Mutations in an antibody Fv designed against TusB

The target was the sulfurtransferase complex subunit TusB from Methanobacteriaceae: MHVGFILTKTPSEEGFNTFLKFLKIYLGNTEVSIYLIGNGVYCFRSGHYVSEIIIEMLNDPNNSINMYVCRDDLKARGLTVDVFVNNVEQFITYDELVRDIMENIDQVLSF

The starting Fv, numbered sequentially along each chain, was: VH: EVQLQESGPSLVKPSQTLSLTCSVTGDSIKRKEASWIRKFPGNKLEYMGYISFGGSTYYHPSLKSRISITRDTSKNQYYLQLNSVTTEDTATYYCASNQYEVWGAGTTVTVSS VL: DIVLTQSPATLSVTPGDSVSLSCRASQSVDTDLHWYQQKSHESPRLLIKYTSSSVSGIPSRFSGSGSGTDFTLSINSVETEDFGMYFCQQDDEAPYTFGGGTKLEIK

This is the structural model for those sequences.
Amino acid sequence: MHVGFILTKTPSEEGFNTFLKFLKIYLGNTEVSIYLIGNGVYCFRSGHYVSEIIIEMLNDPNNSINMYVCRDDLKARGLTVDVFVNNVEQFITYDELVRDIMENIDQVLSF
Amino acid sequence: EVQLQESGPSLVKPSQTLSLTCSVTGDSIKRKEASWIRKFPGNKLEYMGYISFGGSTYYHPSLKSRISITRDTSKNQYYLQLNSVTTEDTATYYCASNQYEVWGAGTTVTVSS
Amino acid sequence: DIVLTQSPATLSVTPGDSVSLSCRASQSVDTDLHWYQQKSHESPRLLIKYTSSSVSGIPSRFSGSGSGTDFTLSINSVETEDFGMYFCQQDDEAPYTFGGGTKLEIK
Repeated sequence: MHVGFILTKTPSEEGFNTFLKFLKIYLGNTEVSIYLIGNGVYCFRSGHYVSEIIIEMLNDPNNSINMYVCRDDLKARGLTVDVFVNNVEQFITYDELVRDIMENIDQVLSF
Repeated sequence: EVQLQESGPSLVKPSQTLSLTCSVTGDSIKRKEASWIRKFPGNKLEYMGYISFGGSTYYHPSLKSRISITRDTSKNQYYLQLNSVTTEDTATYYCASNQYEVWGAGTTVTVSS
Repeated sequence: DIVLTQSPATLSVTPGDSVSLSCRASQSVDTDLHWYQQKSHESPRLLIKYTSSSVSGIPSRFSGSGSGTDFTLSINSVETEDFGMYFCQQDDEAPYTFGGGTKLEIK
């Protein structure tokens, strides 16, 4: 089972804690893909307190977590992929995101 | 450490199909991207296309009618196919990954009768 | 297609010199301009990404600057291992393109 999490908002907004709760429910039992789009590109940056939480989850060998970021949304905010605490793969178009979700993801949750 | 290595024929005749393999070691290519780039005699580089983490492809418009980029995650390999080659396709061919910031060693292909 | 024009085509220097390599784009590429080094019989190596961002394992004597259409790669105090080809590359707009290269050679 492969679950997709779409993050559209900053880590300081109300939905982030809800995202973490759902993420913890799916970890260990499912493959997880996290897509950072819009203001969600501010999540998981180096030096941010919340980013230490995701590092711990990424380092657990029982977890299967993949992270992707919209390149245009990074550019619009003056960021590059180097800001993240982990190796995050960029995607260029929303068509790539939509096709991946439609073809490869069993359930999608948005925050 | 992730490494990429291209392989395939060094000589191909005009009008034939060029087929190259990019073998990846050090990590799984599942849900990873890769690009193909070639360098012509005279040091001109051309970005040929890529295959995205989800399997979608992009091709340079001048190659779109005759290029195919695919992968086999069970073999941990990417593939380049270029149909109907001419002597102008003589080049060194590279596979590369932006995520790992690495290029393969390259393989030189000559198209000649 | 976005054309990247590199100058000079060849730059002859003595080790210890500081140099600047130019890359000009035919239209704005924002900051999506990357620099590669390729030595004889080696694959290209990424030196600088996004105009000025450092790459792990690359000596600090390499730096980048510019924006829009005009970009510069600077090498502070050239070392003997720095001789070879240098390419700029844009990925702002498809088709992605490379410059024609600058050859850095010993004087």

All structures and effects came from comparing computer-predicted interfaces, and none was measured.

The first variant combined heavy-chain Lys32→Ile with light-chain Asp92→Ser. The lysine had only grazed target Glu89, while the aspartate formed a salt bridge with target Lys75. With these mutations, the binder was predicted to hold the target far less firmly. No reliable complex emerged, so the lost salt bridge was only a possible cause.

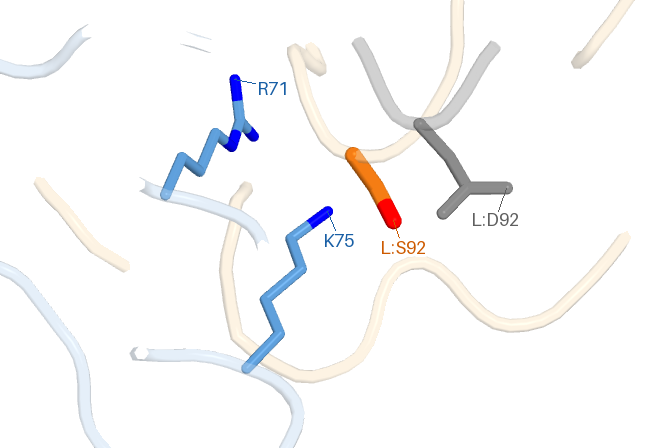
Light-chain Asp92→Ser near target Arg71 and Lys75, with the old side chain gray, the new one orange and target residues blue. Throughout, dashed lines are the polar contacts of just the one model drawn; the text counts only contacts that most of the models share.

Heavy-chain Tyr100→Asp was paired with light-chain Asp91→Thr. Tyr100 had brushed target Asn87, and Asp91 held target Arg71 through a salt bridge and a backbone hydrogen bond. Afterward, the predicted affinity was about the same, and the parent sequence was retained. Asp100 made no lasting contact, and Thr91 kept only the backbone bond. A new hydrogen bond from light-chain Ser53 to target Asp82 may have offset the missing salt bridge.

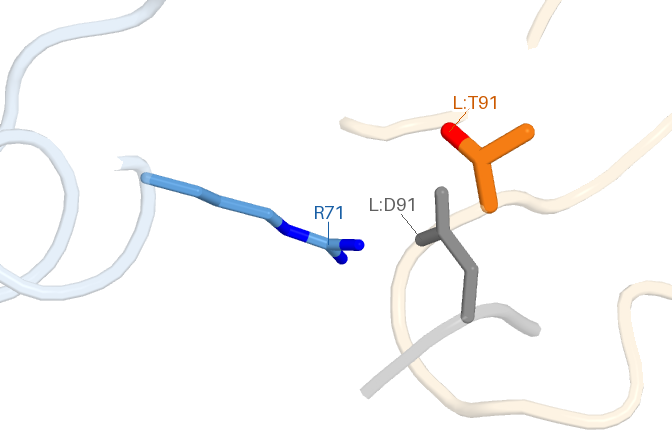
Light-chain Asp91→Thr beside target Arg71.

Heavy-chain Ser56→Arg and light-chain Ser53→Tyr replaced serines that lightly touched the target, the former at Arg99 and the latter at Thr80 and Asp82. Following these mutations, the modelled complex was less stable. Its geometry was uncertain, though an arginine facing target Arg99 could have been repelled.

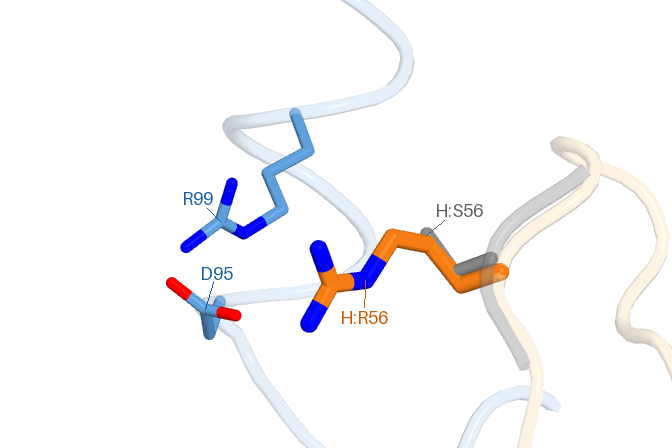
Heavy-chain Ser56→Arg near target Asp95 and Arg99.

Next came heavy-chain Gly54→Ala and light-chain Tyr50→Arg. The glycine had made a backbone hydrogen bond to target Asn104, while the tyrosine lay against target Thr80 and hydrogen-bonded to Gln90. Relative to the parent sequence, the pair strengthened the predicted association, and this variant became the parent. Ala54 rested on target Asp100, and Arg50 lay against target Val81 and formed a salt bridge with Asp82. Heavy-chain Glu101 also no longer sat near that aspartate. Better charge matching plausibly helped, although neither mutation was tested alone.

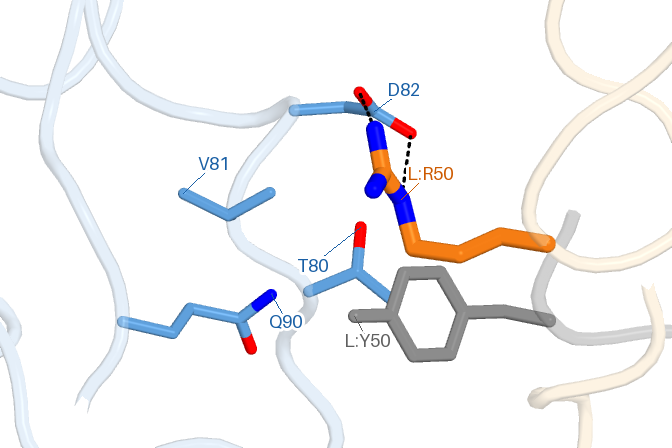
Light-chain Tyr50→Arg among target Thr80, Val81, Asp82 and Gln90.

Light-chain Asp91→Tyr and Asp92→Trp exchanged two acids for aromatics. Both aspartates had backbone hydrogen bonds to target Arg71, and they formed salt bridges with Arg71 and Lys75, respectively. The resulting binder was predicted to hold the target less firmly. Tyr91 kept its backbone bond, and Trp92 packed against Lys75 and made a backbone bond to it. Both salt bridges vanished, as did one from light-chain Asp32 to Lys75, suggesting that packing could not replace charge pairing at this basic patch.

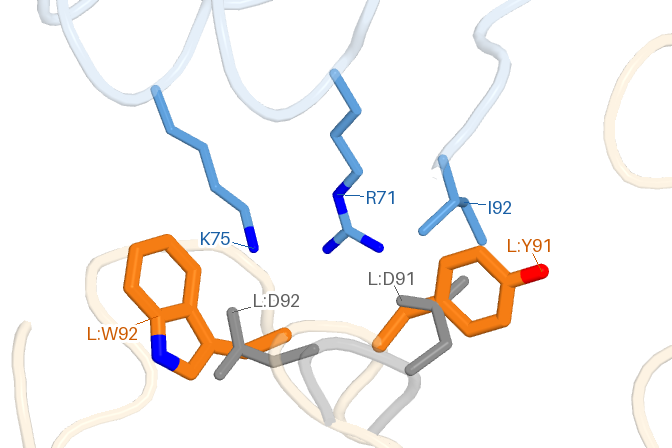
Light-chain Asp91→Tyr and Asp92→Trp near target Arg71, Lys75 and Ile92.

Heavy-chain Arg31→Gln came with light-chain Asp91→Asn. Arg31 had packed against target His2 and Tyr68, hydrogen-bonded to Ser33 and Tyr68, and paired with Asp100, while Asp91 bound target Arg71. After these mutations, the computed affinity was lower. Gln31 hydrogen-bonded to target His2, Ser33 and Asp100, and Asn91 kept the backbone bond to Arg71. Each neutral amide gave up a salt bridge, which probably outweighed the new contacts.

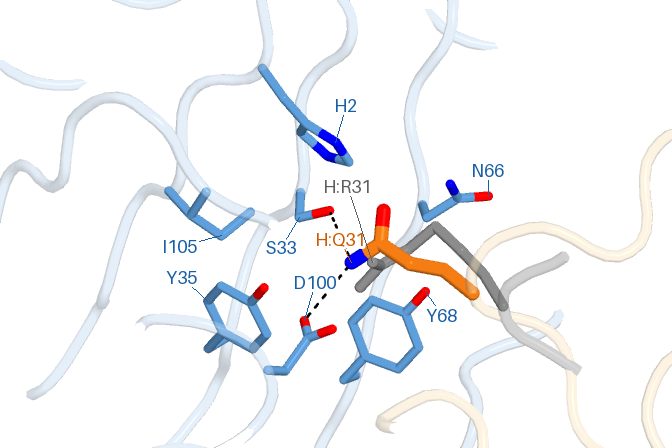
Heavy-chain Arg31→Gln among target His2, Ser33, Tyr68 and Asp100.

Heavy-chain Arg31→Met and light-chain Asp92→Asn altered the salt-bridge partners of target Asp100 and Lys75. Following this change, the predicted complex was far less stable. The binder could not be placed with confidence. Both replacements roughly preserved size, so the loss of charge was a reasonable suspect.

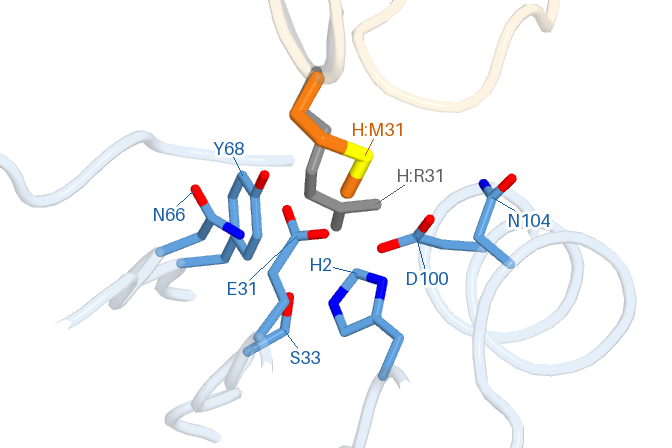
Heavy-chain Arg31→Met near target His2, Tyr68 and Asp100.

Heavy-chain Phe53→Ile and Ser56→Pro both fell in CDR-H2, where the phenylalanine nestled against target Tyr68, Phe91 and Asp100 and the serine against Arg99. Relative to the parent sequence, they greatly weakened the predicted association. No dependable arrangement was found. Isoleucine may have fitted the aromatic surface poorly, or proline may have distorted the loop.

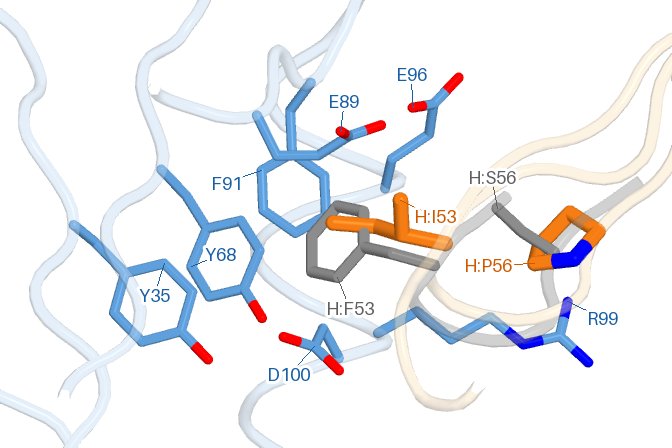
Heavy-chain Phe53→Ile and Ser56→Pro near target Tyr68, Phe91, Arg99 and Asp100.

Heavy-chain Ser52→Tyr was combined with the reversion light-chain Arg50→Tyr. Ser52 had skimmed target Glu96, and Arg50 contacted target Val81 and Asp82. With this pair, the modelled binder held the target less firmly. Tyr52 packed against target Ile92 and Glu96, and Tyr50 covered target Thr80, Val81 and Asp82 and regained its bond to Gln90. Losing the arginine's salt bridge may have mattered, but light-chain Lys49 formed one to Asp82 instead, so the contacts left the result partly unexplained.

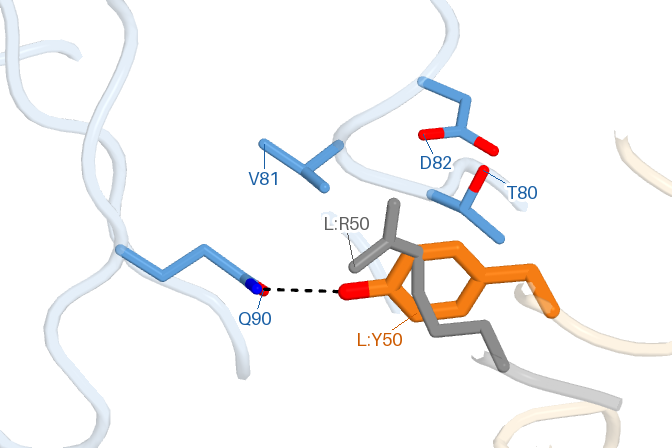
Light-chain Arg50→Tyr among target Thr80, Val81, Asp82 and Gln90.

Heavy-chain Phe53→Tyr added a hydroxyl to the ring beside target Tyr68 and Phe91, while light-chain Asp92→Pro replaced a residue bound to target Arg71 and Lys75. After these mutations, the expected affinity was far lower. The model settled on no clear binding mode. Proline both removes the charge and constrains the backbone, but the hydroxyl could also have contributed.

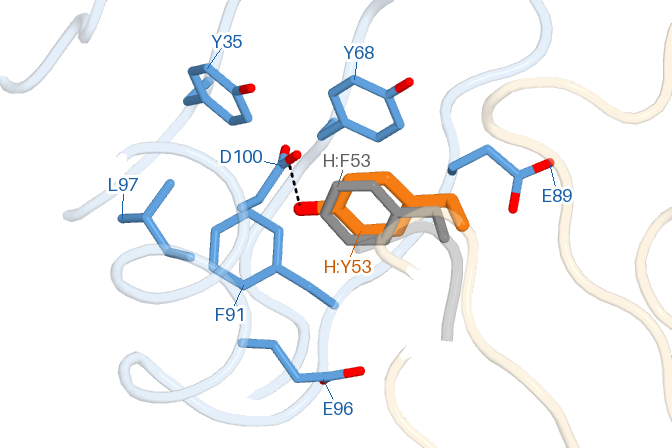
Heavy-chain Phe53→Tyr near target Tyr68, Phe91 and Asp100.

Heavy-chain Ser52→Asn and Ser56→Phe enlarged the serines that grazed target Glu96 and leaned on target Arg99. Following these mutations, the predicted complex was more stable, and the variant became the parent sequence. Asn52 hydrogen-bonded to Glu96, while Phe56 lay across Glu96 and Arg99. These long helical side chains apparently offered both a polar tip for the amide and a hydrocarbon surface for the ring, though the two contributions were not separated.

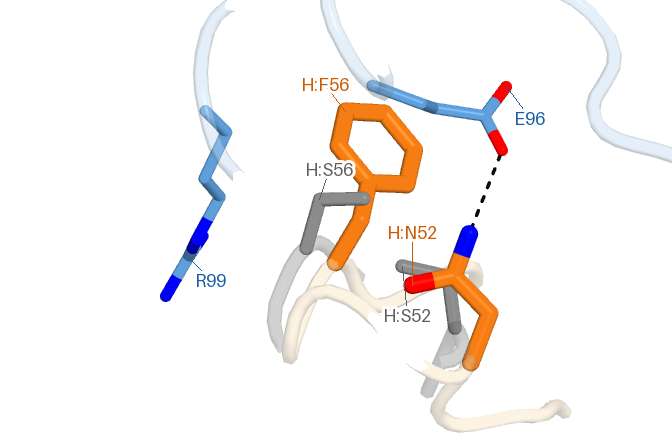
Heavy-chain Ser52→Asn and Ser56→Phe beside target Glu96 and Arg99.

Heavy-chain Arg31→Tyr accompanied light-chain Ser53→Thr. The arginine now contacted target His2, Asn66, Tyr68 and Asp100, and the serine hydrogen-bonded to target Asp82. Relative to the new parent sequence, the pair weakened the computed association. Thr53 kept its bond and added packing, whereas Tyr31 touched target Asn66 and hydrogen-bonded to Glu31. Its loss of Tyr68 and the Asp100 salt bridge seemed the likelier cause.

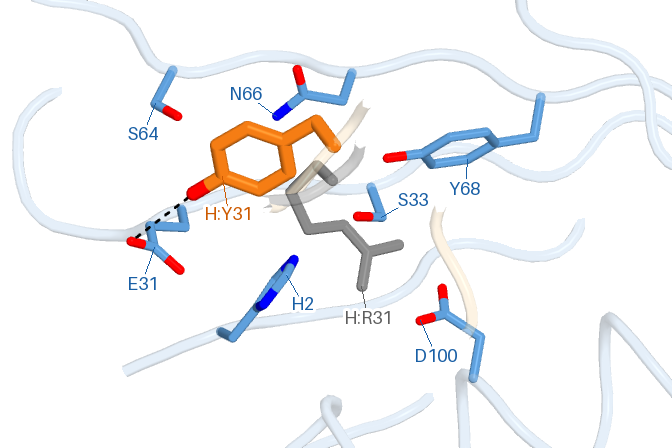
Heavy-chain Arg31→Tyr among target Glu31, Asn66, Tyr68 and Asp100.

Heavy-chain Arg31→Tyr was then joined with light-chain Arg50→Tyr, replacing the arginines paired with target Asp100 and Asp82. With both tyrosines, the binder was predicted to hold the target less firmly. Tyr31 reached target His2, Glu31 and Asn66, and Tyr50 spread over target Thr80 to Asp82 and bonded to Gln90. Light-chain Lys49 again took over Asp82, but the salt bridge to Asp100 was not replaced, which may explain the decline.

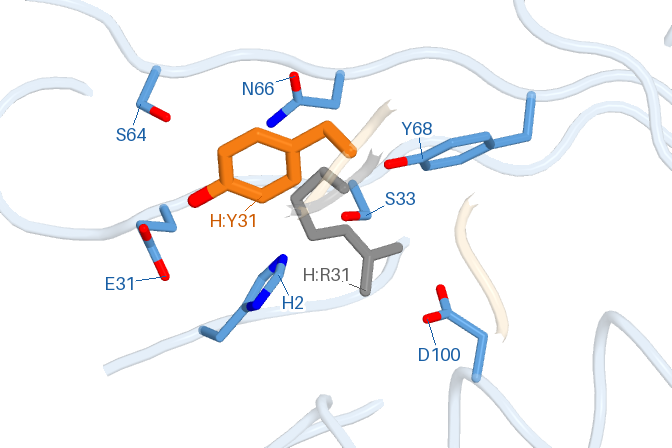
Heavy-chain Arg31→Tyr near target His2, Glu31, Asn66 and Asp100.

Light-chain Asp32→Gly and Asp91→Arg changed a salt-bridge partner of target Lys75 and a residue with a backbone bond to target Arg71. After these mutations, the predicted affinity was far lower. Neither new residue kept a steady contact. Removing two acids and adding a positive charge probably pushed these loops away from the basic patch.

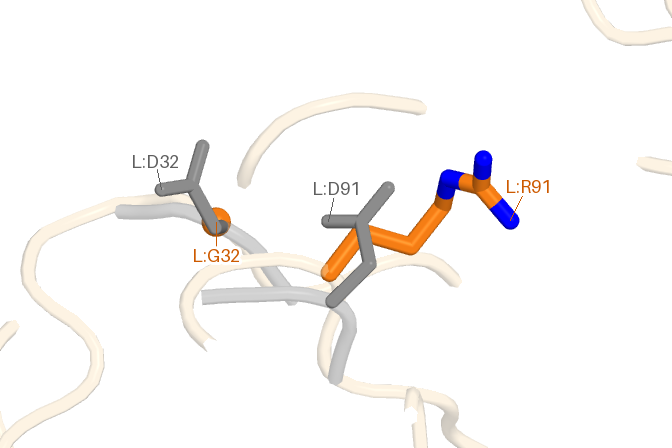
Light-chain Asp32→Gly and Asp91→Arg, with the old binder overlaid on the new pose and no target residue near enough to draw.

Heavy-chain Asn52→Asp and Phe53→Tyr altered the hydrogen-bond partner of target Glu96 and the ring against target Tyr68, Phe91 and Asp100. Following these mutations, the modelled complex was less stable. Tyr53 retained the ring's contacts, but Asp52 set a negative charge beside Glu96, and heavy-chain Phe56 shifted from Glu96 to target Glu103. Repulsion was the simplest explanation.

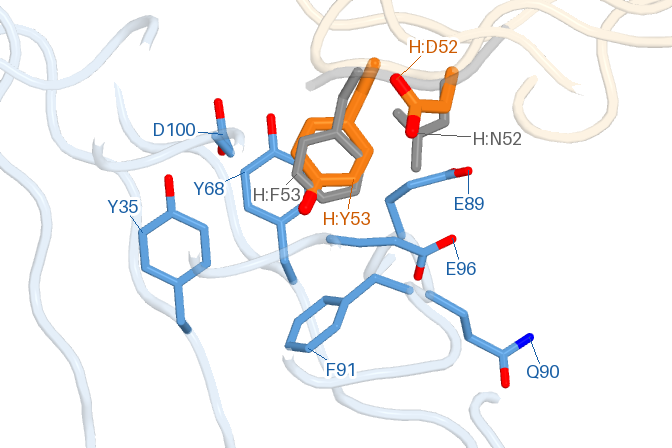
Heavy-chain Asn52→Asp and Phe53→Tyr near target Tyr68, Phe91, Glu96 and Asp100.

Heavy-chain Arg31→Lys and light-chain Asp91→Leu replaced the arginine spanning target Tyr68 and Asp100 and the aspartate bonded to target Arg71. Relative to the parent sequence, they greatly weakened the predicted association. Lys31 kept the packing and salt bridge, and Leu91 kept the backbone bond, so local contacts explained little. The cost may have arisen nearby, where heavy-chain Lys30 and light-chain Asp32 lost their salt bridges to target Glu31 and Lys75.

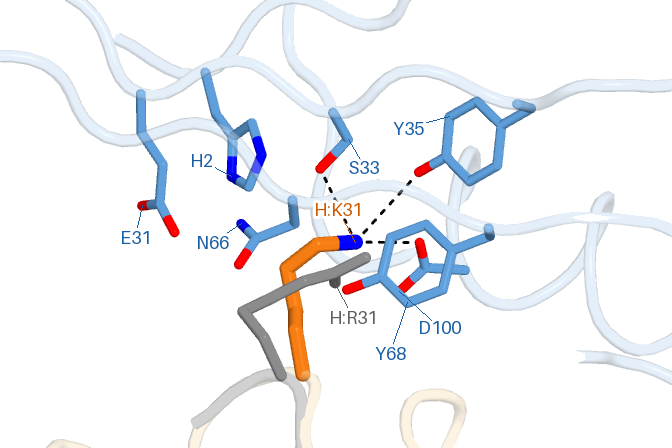
Heavy-chain Arg31→Lys among target His2, Ser33, Tyr35, Tyr68 and Asp100.

Heavy-chain Phe53→Leu and light-chain Asp91→Asn changed residues touching target Tyr68 and Phe91 and target Arg71, respectively. With them, the binder was predicted to hold the target far less firmly. No trustworthy structure resulted. Asn91 had appeared earlier in a well-defined complex, which cast some suspicion on the missing aromatic ring.

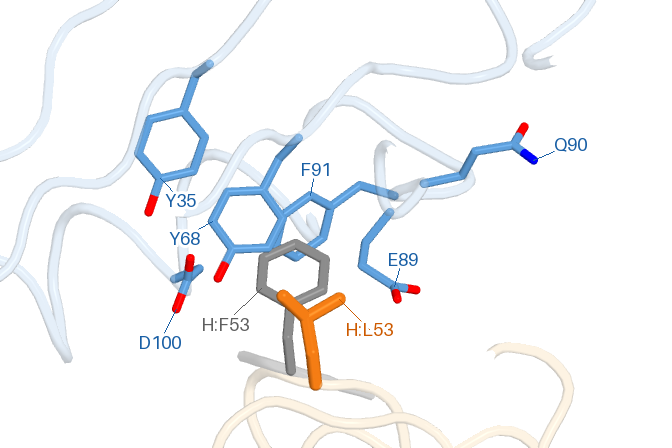
Heavy-chain Phe53→Leu near target Tyr68, Phe91 and Asp100.

Heavy-chain Gly55→Tyr was paired with light-chain Asp92→Glu. The glycine had a backbone hydrogen bond to target Arg99, and the aspartate bound target Arg71 and Lys75. After these mutations, the computed affinity was far lower. Glu92 formed salt bridges with both basic residues, while Tyr55 hardly reached Arg99 and heavy-chain Ala54 left target Asp100. This suggested that CDR-H2 depended on the glycine for its shape.

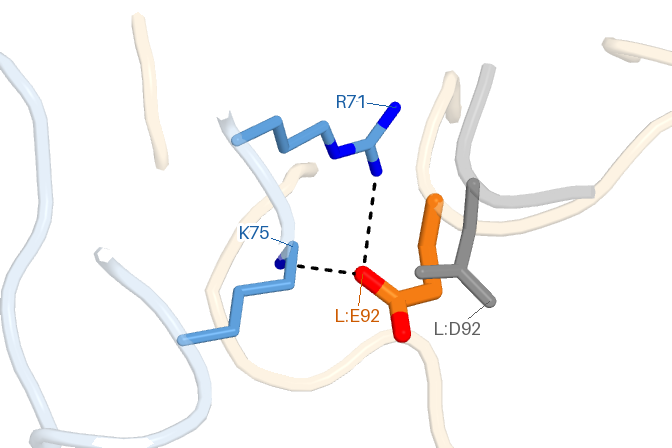
Light-chain Asp92→Glu beside target Arg71 and Lys75.

The best design carried heavy-chain Ser52→Asn, Gly54→Ala and Ser56→Phe with light-chain Tyr50→Arg. It was predicted to bind far better than the starting Fv, with moderate confidence in the interface.

Its sequence was: VH: EVQLQESGPSLVKPSQTLSLTCSVTGDSIKRKEASWIRKFPGNKLEYMGYINFAGFTYYHPSLKSRISITRDTSKNQYYLQLNSVTTEDTATYYCASNQYEVWGAGTTVTVSS VL: DIVLTQSPATLSVTPGDSVSLSCRASQSVDTDLHWYQQKSHESPRLLIKRTSSSVSGIPSRFSGSGSGTDFTLSINSVETEDFGMYFCQQDDEAPYTFGGGTKLEIK

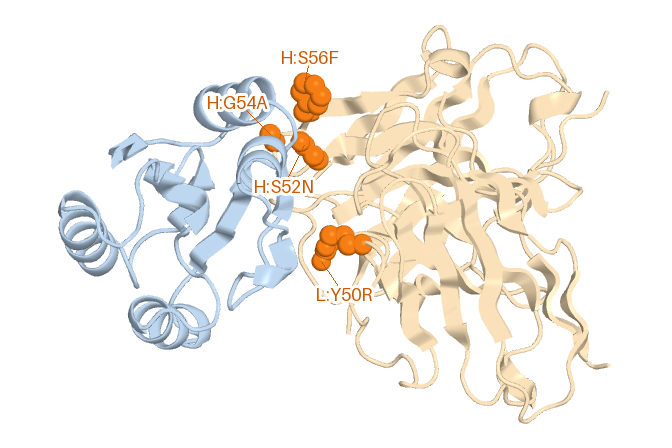
The whole final complex, with the target pale blue, the binder pale orange and side chains differing from the start as orange spheres.

Because mutations always came in pairs, preferences at single positions remained inferences. On the heavy chain, the predictions favored Arg31 reaching across target Tyr68 to Asp100, supported by Lys30 against target Glu31, and an aromatic ring at position 53 against target Tyr68 and Phe91. Along the target helix bearing Glu96, Arg99 and Asp100, they favored a neutral hydrogen-bonding Asn52, a small Ala54, a flexible Gly55 and an aromatic Phe56. On the light chain, they favored Arg50 and a small hydroxyl at position 53 facing target Asp82, and the acids Asp32 and Asp92 facing target Lys75. Light-chain position 91 did best with aspartate, or threonine in one variant, beside target Arg71.

The predictions disfavored placing like charges near target Glu96, Arg99 or Arg71, trading salt bridges for neutral or bulky groups, and replacing heavy-chain Phe53 with an aliphatic residue. Variants that introduced proline or replaced heavy-chain Gly55 also fared poorly, and every variant that replaced heavy-chain Arg31, even with lysine, was predicted to bind more weakly.